The target was a phage gp6-like head-tail connector protein from Endozoicomonas montiporae. Its site was a largely helical surface, with a hydrophobic patch flanked by polar side chains and loops.

Target sequence: MQFLTLDQIKQQLRIELDNTDEDSYLELIGSAAESAVESYLNRSLYADEVPDDDSTGLVIKNHIQMAMLLIVTDFHENRCDTAEQTERTVPPLAERLLSAHRIINL

Starting nanobody (VHH): QVQLQESGGGLVEAGGSLRLSCLGSGLSSSFMIMGWFRQAPGKEREFVASIPILIDRTNYADSVKGRFTISRDNAKNTVYLQMSSLKPEDTAVYYCAGLTSSFTMVWGQGTQVTVSS

Co-folded model of the target and the binder:
Amino acid sequence: MQFLTLDQIKQQLRIELDNTDEDSYLELIGSAAESAVESYLNRSLYADEVPDDDSTGLVIKNHIQMAMLLIVTDFHENRCDTAEQTERTVPPLAERLLSAHRIINL
Amino acid sequence: QVQLQESGGGLVEAGGSLRLSCLGSGLSSSFMIMGWFRQAPGKEREFVASIPILIDRTNYADSVKGRFTISRDNAKNTVYLQMSSLKPEDTAVYYCAGLTSSFTMVWGQGTQVTVSS
């Protein structure tokens, strides 16, 4: 993960911070949520500053990070045993947090 | 049914290089993200690197940044871990893993990497 921490995800999901049983799963689900946000925005996110050669980059903000955590919650709550699941969209609250920053391809 | 198979492990001298491969079979297109984890004897399994399917935003553990590179060949359903500047502390069983679109983990069997001084 580049922006989220395991502790932030554990707090979001109400998992004890010293419980490491699912750390591998939480690492990947957190990274998937970060990727989903960058894909939705159609922009690269940066912690501190946007490189000069990235004209569409965005410095991460608290509400973007909150959207990532909402997506983690959605992924975790919809975890199932089935081999296949229907295509998923960004949760409505997460989408409302992100939409103003989105770049639409034509 | 989705399956993962690692290859490319072995014995290498410190400072050397290895390339691990992870071949996906079955519904490999259903992965949202794939990655590498490792486990040394008596230690917990730890994250090494990950690569999302949709974008080129790779992630690395701090201990491997600048030395390891994760990549994907979608045509071959294969994820690679290029390991360089190997150290004895990199000695572990390396596991390929993927997070499916149903949010479940799929693990490979593991491949041993041993770095001698």
């Amino acid at each position: 993960m580049q922006f989220l921490t395991l502790d932030q995800i554990k707090q979001q999901l109400r998992i004890e911070l010293d419980n490491t049983d699912e750390d591998s799963y939480l690492e990947l689900i957190g990274s998937a949520a970060e990727s989903a946000v960058e894909s939705y925005l159609n922009r690269s996110l940066y912690a501190d500053e946007v490189p000069d050669d990235d004209s569409t980059g965005l410095v991460i903000k608290n509400h973007i990070q909150m959207a990532m955590l909402l997506i983690v919650t959605d992924f975790h709550e919809n975890r199932c045993d089935t081999a296949e699941q229907t295509e998923r969209t960004v949760p409505p609250l997460a989408e409302r947090l992100l939409s103003a920053h989105r770049i639409i391809n034509l | 049914q989705v399956q993962l198979q690692e290859s490319g492990g072995g014995l290498v001298e410190a400072g050397g290089s290895l390339r691990l491969s992870c071949l996906g079979s079955g519904l490999s297109s259903s992965f949202m993200i794939m990655g590498w984890f490792r486990q040394a004897p008596g230690k917990e399994r730890e994250f090494v690197a990950s690569i999302p399917i949709l974008i080129d935003r790779t992630n690395y553990a701090d201990s491997v940044k600048g030395r390891f590179t994760i990549s994907r060949d979608n045509a071959k359903n294969t994820v690679y871990l290029q390991m360089s500047s190997l150290k004895p502390e990199d000695t572990a069983v390396y596991y390929c893993a993927g997070l499916t679109s149903s949010f479940t983990m799929v693990w490979g069997q593991g491949t041993q990497v041993t770095v001698s001084s």

Residues are numbered sequentially along each chain, not by an antibody scheme. The starting binder lay along the target helix bearing Y25, L28, I29, S31 and S35, and also reached target Q2 and F75. All structures and binding effects here came from computation, not measurement. Each design was made from the baseline, the best design up to that point, and compared with it.

## Design 1: L99W+F103D

Both mutations fell in CDR3, where L99 packed against target Y25, L28 and I29, and F103 against target F75, N78, R79 and R88. With L99W+F103D, the binder was predicted to bind far less readily, and the start remained the baseline. No reliable pose emerged. Tryptophan may have crowded the helix, or a carboxylate may have been unwelcome beside target F75.

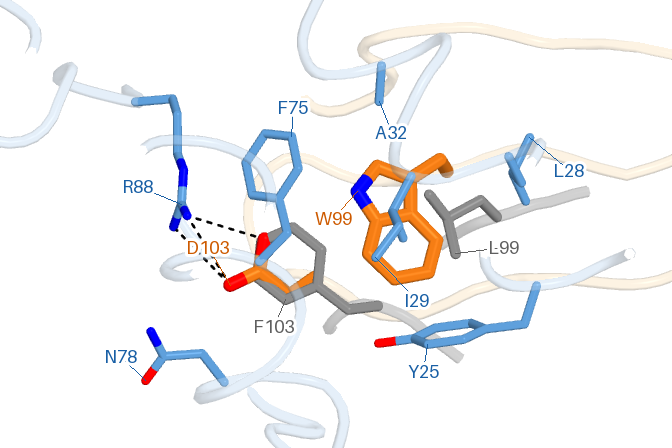
L99W+F103D near target Y25, L28, I29 and F75, with old side chains gray, new ones orange and target residues blue. The close-ups each come from a single predicted structure, whose polar contacts are dashed; the description keeps to bonds found in a majority of the models.

## Design 2: P52I+I55Y

In CDR2, P52 rested on target S35, and I55 on target S35 and E38. The variant was dropped, with much worse predicted binding. It could not be placed with confidence. Proline restrains a loop's backbone, so losing it may have reshaped CDR2, though the bulkier tyrosine could also have been responsible.

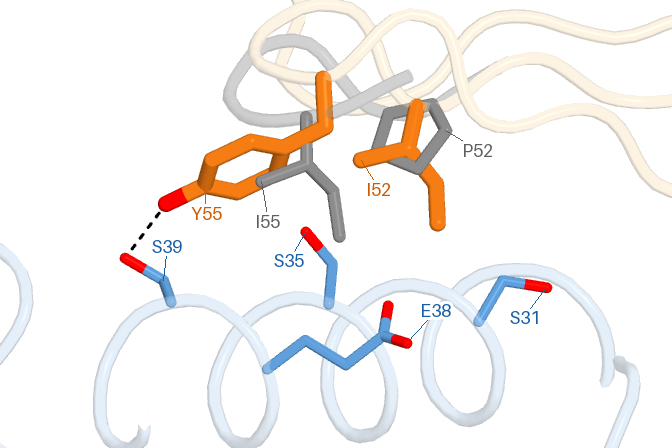
P52I+I55Y near target S31, S35, E38 and S39.

## Design 3: M32L+L99T

M32 in CDR1 lay against target F75, while L99 covered target Y25, L28 and I29. In simulations, this variant was predicted to bind far less favorably than the baseline and was discarded. No convincing complex formed. Threonine, smaller and more polar than leucine, may have covered the hydrophobic patch poorly, but M32L could have contributed too.

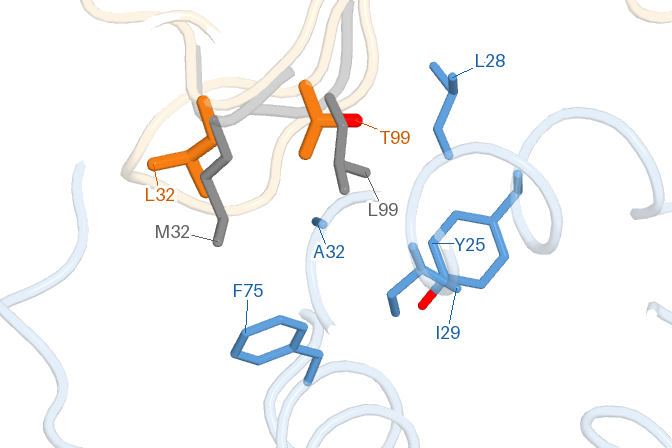
M32L+L99T laid onto the baseline pose, near target Y25, L28, I29 and F75.

## Design 4: S50H+S102Y+T104Y

S50 in CDR2 grazed target L28 and S31. In CDR3, S102 made a backbone-to-backbone hydrogen bond with target C80, which T104 only brushed. Carrying these mutations, the binder was expected to bind much less readily, so the baseline stood.

The pose shifted. Y102 packed on target E87 and Y104 on target Q85, while H50 made little contact. The binder lost M32's packing on target F75 and T58's hydrogen bond to target Q2. The larger side chains may have gained loop contacts at the expense of the original fit.

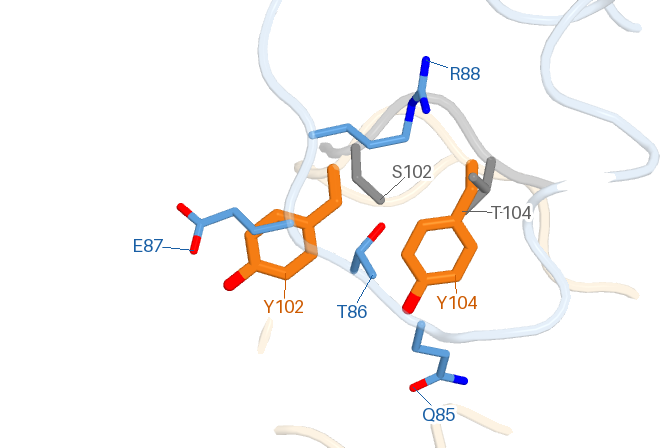
S102Y+T104Y near target Q85, T86, E87 and R88, with the old binder laid onto the new pose.

## Design 5: I33L+P52I

I33 in CDR1 packed against target L28 and S31, and P52 against target S35. This variant was set aside, as its computed binding was far worse. It had no dependable pose. P52I was shared with design 2, which cast suspicion on losing the proline, although neither design tested that alone.

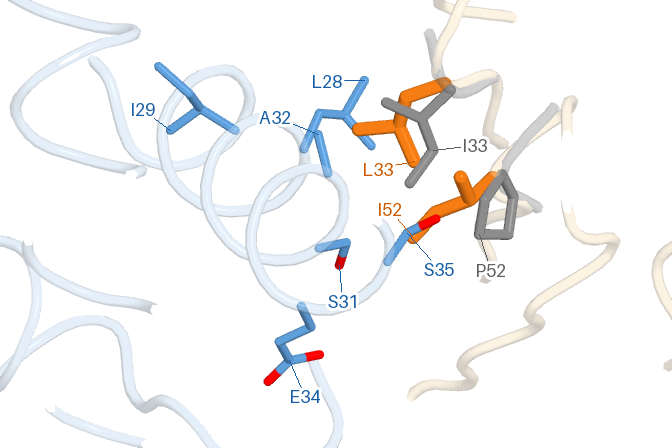
I33L+P52I laid onto the baseline pose, near target L28, S31, A32 and S35.

## Design 6: M32R+T104Q

M32 packed on target F75, and T104 lay at the fringe of target C80. In the modelled complex, the variant was predicted to bind more favorably, and it became the baseline. R32 only skimmed target Q85, T86 and R88, and Q104 likewise skimmed target R79, C80 and D81. Long polar side chains plausibly suited these loop surroundings, but such light contacts did not explain the gain.

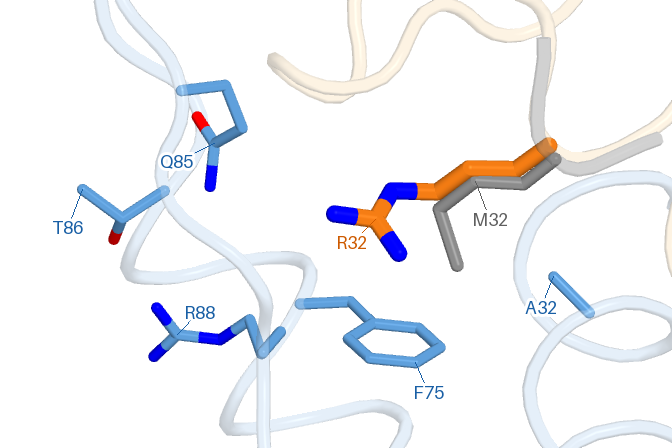
M32R near target A32, F75, Q85, T86 and R88.

## Design 7: I33R+S101N

I33 sat on target L28 and S31, and S101 in CDR3 on target Q85. With I33R+S101N, the binder was predicted to bind less readily, and design 6 remained the baseline. N101 still met target Q85, and R33 kept its packing while adding a hydrogen bond to target S35. However, binder P52 and I55 both lost their packing on that serine, suggesting that the long arginine displaced useful CDR2 contacts.

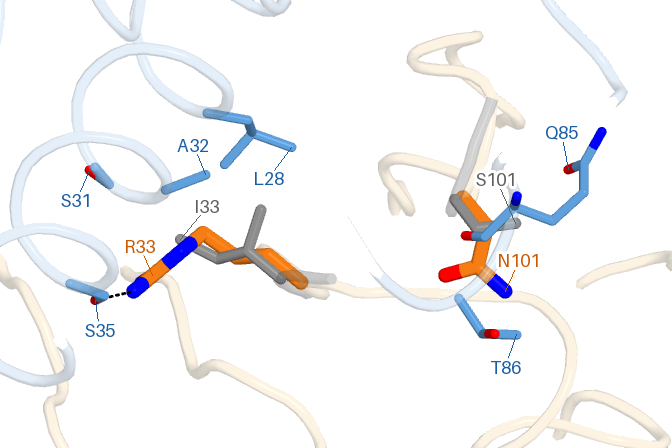
I33R+S101N near target L28, S31, S35 and Q85.

## Design 8: S30N+L54A+F103N

Neither S30 in CDR1 nor L54 in CDR2 touched the target steadily. F103 packed on target F75 and R88, and its backbone hydrogen-bonded to target R79. The variant was kept as the new baseline, with better predicted binding.

N30 and A54 made no steady contact either. N103 hydrogen-bonded to the backbone of target F75 and packed on target F75 and R79. Binder R32 settled against target A32 and F75, while binder R57 lost its hydrogen bond to target Q2. A small neutral amide may have satisfied the target backbone while leaving room for R32, though F103N was not isolated.

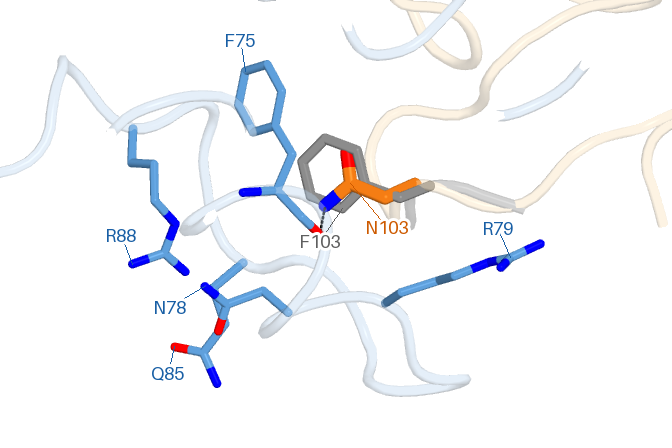
F103N near target F75, N78, R79 and R88.

## Design 9: I33V+S101R+M105P

I33 packed on target L28, S31 and A32, S101 now had no steady partner, and M105 in CDR3 covered target S24, Y25 and L28. The variant was computed to bind about as favorably as the baseline, which stayed. V33 retained only target L28, P105 only target Y25, and R101 brushed target Q85. New packing of binder F37 on target E27, and a backbone hydrogen bond from N103 to target Y25, may have offset the losses.

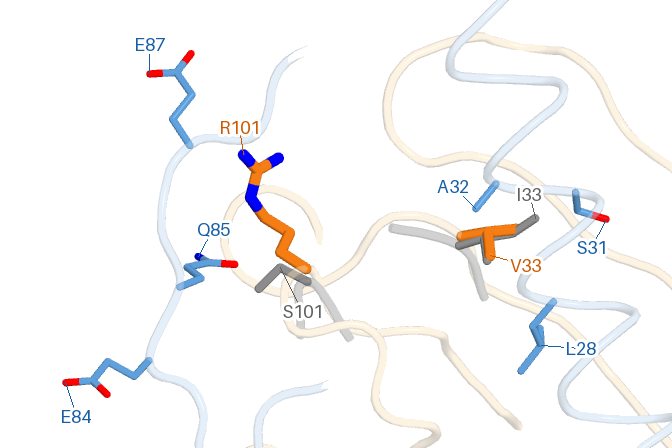
I33V+S101R near target L28, S31, A32 and Q85.

## Design 10: N59D+L99E+N103R

N59 in CDR2 packed on target M1 and Q2 and hydrogen-bonded to the latter. L99 covered target Y25, L28 and I29, and N103 engaged target F75 and R79. So mutated, the binder was expected to bind far less readily and was discarded. No credible pose was found. Each mutation introduced a charge, and burying glutamate against the hydrophobic patch seemed especially costly, since it would have to shed water without a compensating partner.

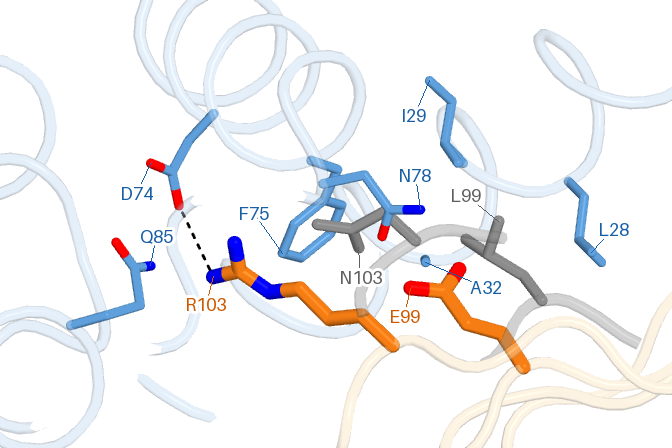
L99E+N103R near target L28, I29, D74 and F75.

## Design 11: I33V+S101L

I33 again started against target L28, S31 and A32, and S101 lacked a steady contact. The variant brought no real predicted gain or loss, leaving design 8 as the baseline. V33 packed on target S31 and A32, and L101 only grazed target Q85. Together with design 9, this suggested that position 33 tolerated a smaller branched side chain and that position 101 contributed little.

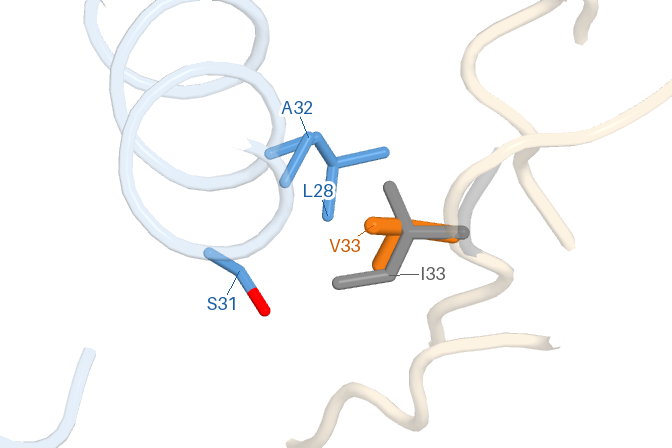
I33V near target L28, S31 and A32.

## Design 12: T58Q+Q104Y

T58 in CDR2 hydrogen-bonded to target Q2 through its backbone, and Q104 lightly touched target R79, C80 and D81. The modelled variant bound about as favorably as the baseline and was not carried forward. Q58 kept the bond, as backbone interactions often survive a side-chain change. Y104 remained peripheral, additionally brushing target Y25, which probably explained why its bulk mattered little here.

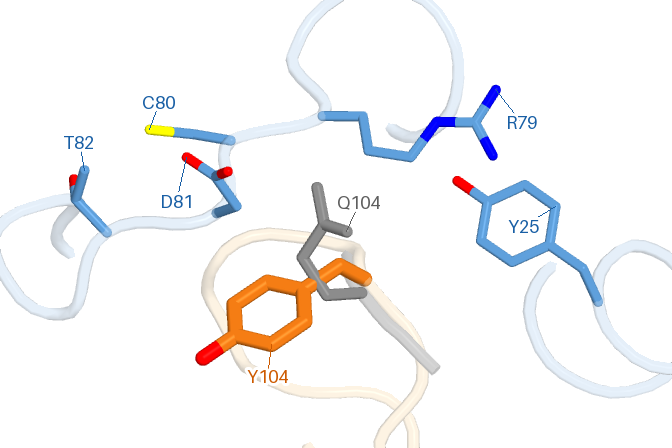
Q104Y near target Y25, R79, C80 and D81.

## Design 13: N59Q+L99F+S101D

N59 engaged target M1 and Q2, L99 lay on target Y25, L28 and I29, and S101 had no steady partner. With these mutations, the binder was predicted to bind much as before, so the baseline held.

Q59 hydrogen-bonded to the backbone of target M1, F99 traded target Y25 for F75, and D101 stayed unengaged. Binder T58 lost its bond to target Q2. Phenylalanine apparently preserved enough hydrophobic coverage, making this an exchange of comparable contacts.

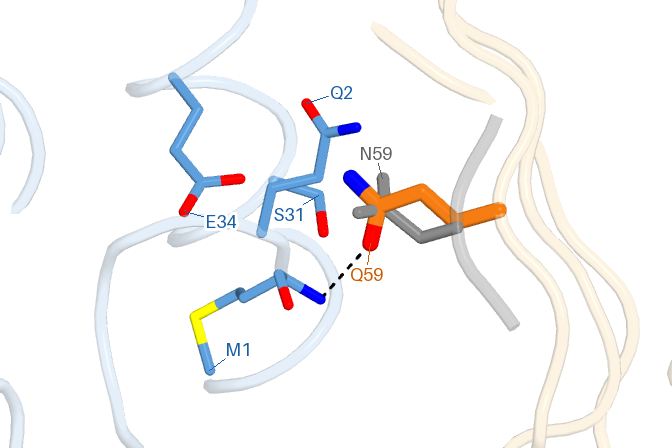
N59Q near target M1, Q2, S31 and E34.

## Design 14: R32W+I33W+G98M

R32 packed on target A32 and F75, I33 on target L28, S31 and A32, and G98 in CDR3 just reached target L28. The variant was dropped for far worse computed binding. Its placement was uncertain. Adjacent tryptophans, plus a methionine where there had been no side chain, probably overfilled the space against the helix.

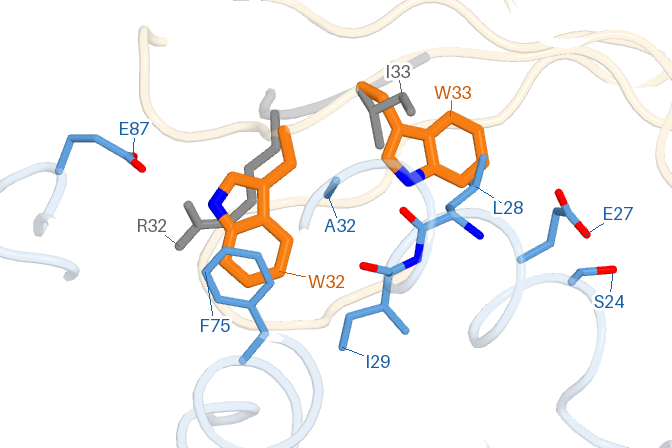
R32W+I33W laid onto the baseline pose, near target L28, I29, A32 and F75.

## Design 15: N59S+S102G

N59 held target M1 and Q2, while S102 only skimmed target N78, R79, C80, T82 and E84. In simulations, this variant was predicted to bind more favorably, and it became the baseline.

The pose shifted. S59 packed on target S31 and hydrogen-bonded to its backbone and to target S35, while G102 just brushed target R79. Binder R32 gained hydrogen bonds to the backbones of target F75 and N78, and I33 exchanged target S31 for I29. The smaller residues may together have allowed a better seating along the helix.

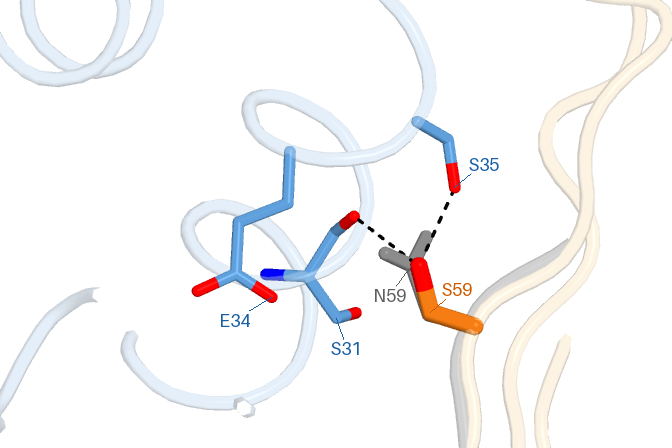
N59S near target S31, E34 and S35, with the old binder laid onto the new pose.

## Design 16: A54R+G102Y

A54 lightly touched target E87, and G102 target R79. With A54R+G102Y, the binder was expected to bind less readily, and design 15 remained the baseline.

The pose moved again. R54 found no steady partner, while Y102 packed on target C80, T82 and A83 and made a backbone-to-backbone hydrogen bond with target C80. Binder R32 lost its bonds to target F75 and N78. As in design 4, tyrosine at 102 may have gained loop contacts while disturbing more valuable ones.

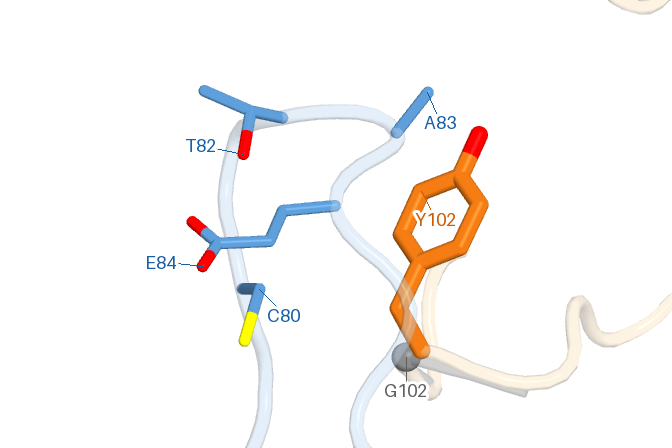
G102Y near target C80, T82, A83 and E84, with the old binder laid onto the new pose.

## Design 17: T58H+L99I

T58 now only grazed target S35, and L99 packed on target Y25. The variant showed no clear predicted gain or loss and was not adopted. H58 remained marginal, and I99 packed on target Y25 and L28. Binder R57 gained contacts with target N42 and R43, while binder K65 lost its packing on target Q2. Isoleucine presumably preserved the hydrophobic character of position 99.

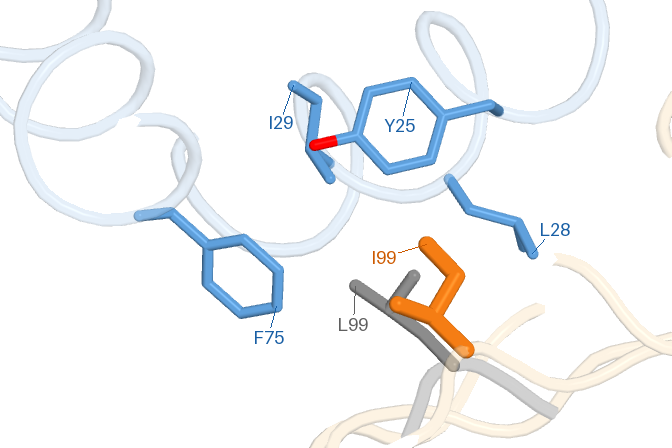
L99I near target Y25, L28, I29 and F75.

## What the predictions favored

Design 15 was the best overall, predicted to bind far better than the start. It carried S30N+M32R+L54A+N59S+S102G+F103N+T104Q.

Final sequence: QVQLQESGGGLVEAGGSLRLSCLGSGLSSNFRIMGWFRQAPGKEREFVASIPIAIDRTSYADSVKGRFTISRDNAKNTVYLQMSSLKPEDTAVYYCAGLTSGNQMVWGQGTQVTVSS

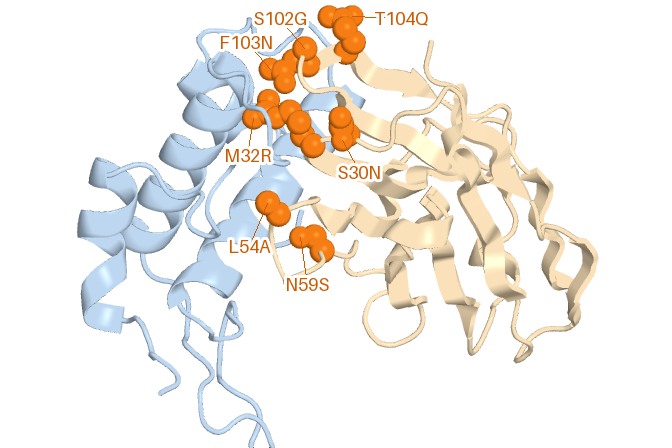
The whole final complex, with the target pale blue, the binder pale orange and side chains differing from the start as orange spheres.

The predictions favored hydrophobic coverage of the target helix from S24 to A32, supplied by binder I33, L99 and M105 and framework F37, F47 and W107. Valine appeared acceptable at 33, and isoleucine or phenylalanine at 99.

Around that patch, they favored hydrogen-bonding side chains. Binder S50 and S59 met target S31, with S59 also reaching target S35, beside the packing of binder P52 and I55. Binder D56 and R57 bonded to target S39 and S44, respectively, and framework D62 and K65 to target Q2. Binder R32 and N103 engaged the target backbone around F75, with N103 also bonding to target Y25. Binder positions 58, 101 and 104 seemed permissive.

Because mutations always came in groups, the cautions remained inferences. The predictions favored keeping proline at binder position 52 and a small residue at 102, and avoiding tryptophan at 32, 33 or 99, arginine at 33, a polar residue at 99, and charge at 59 or 103.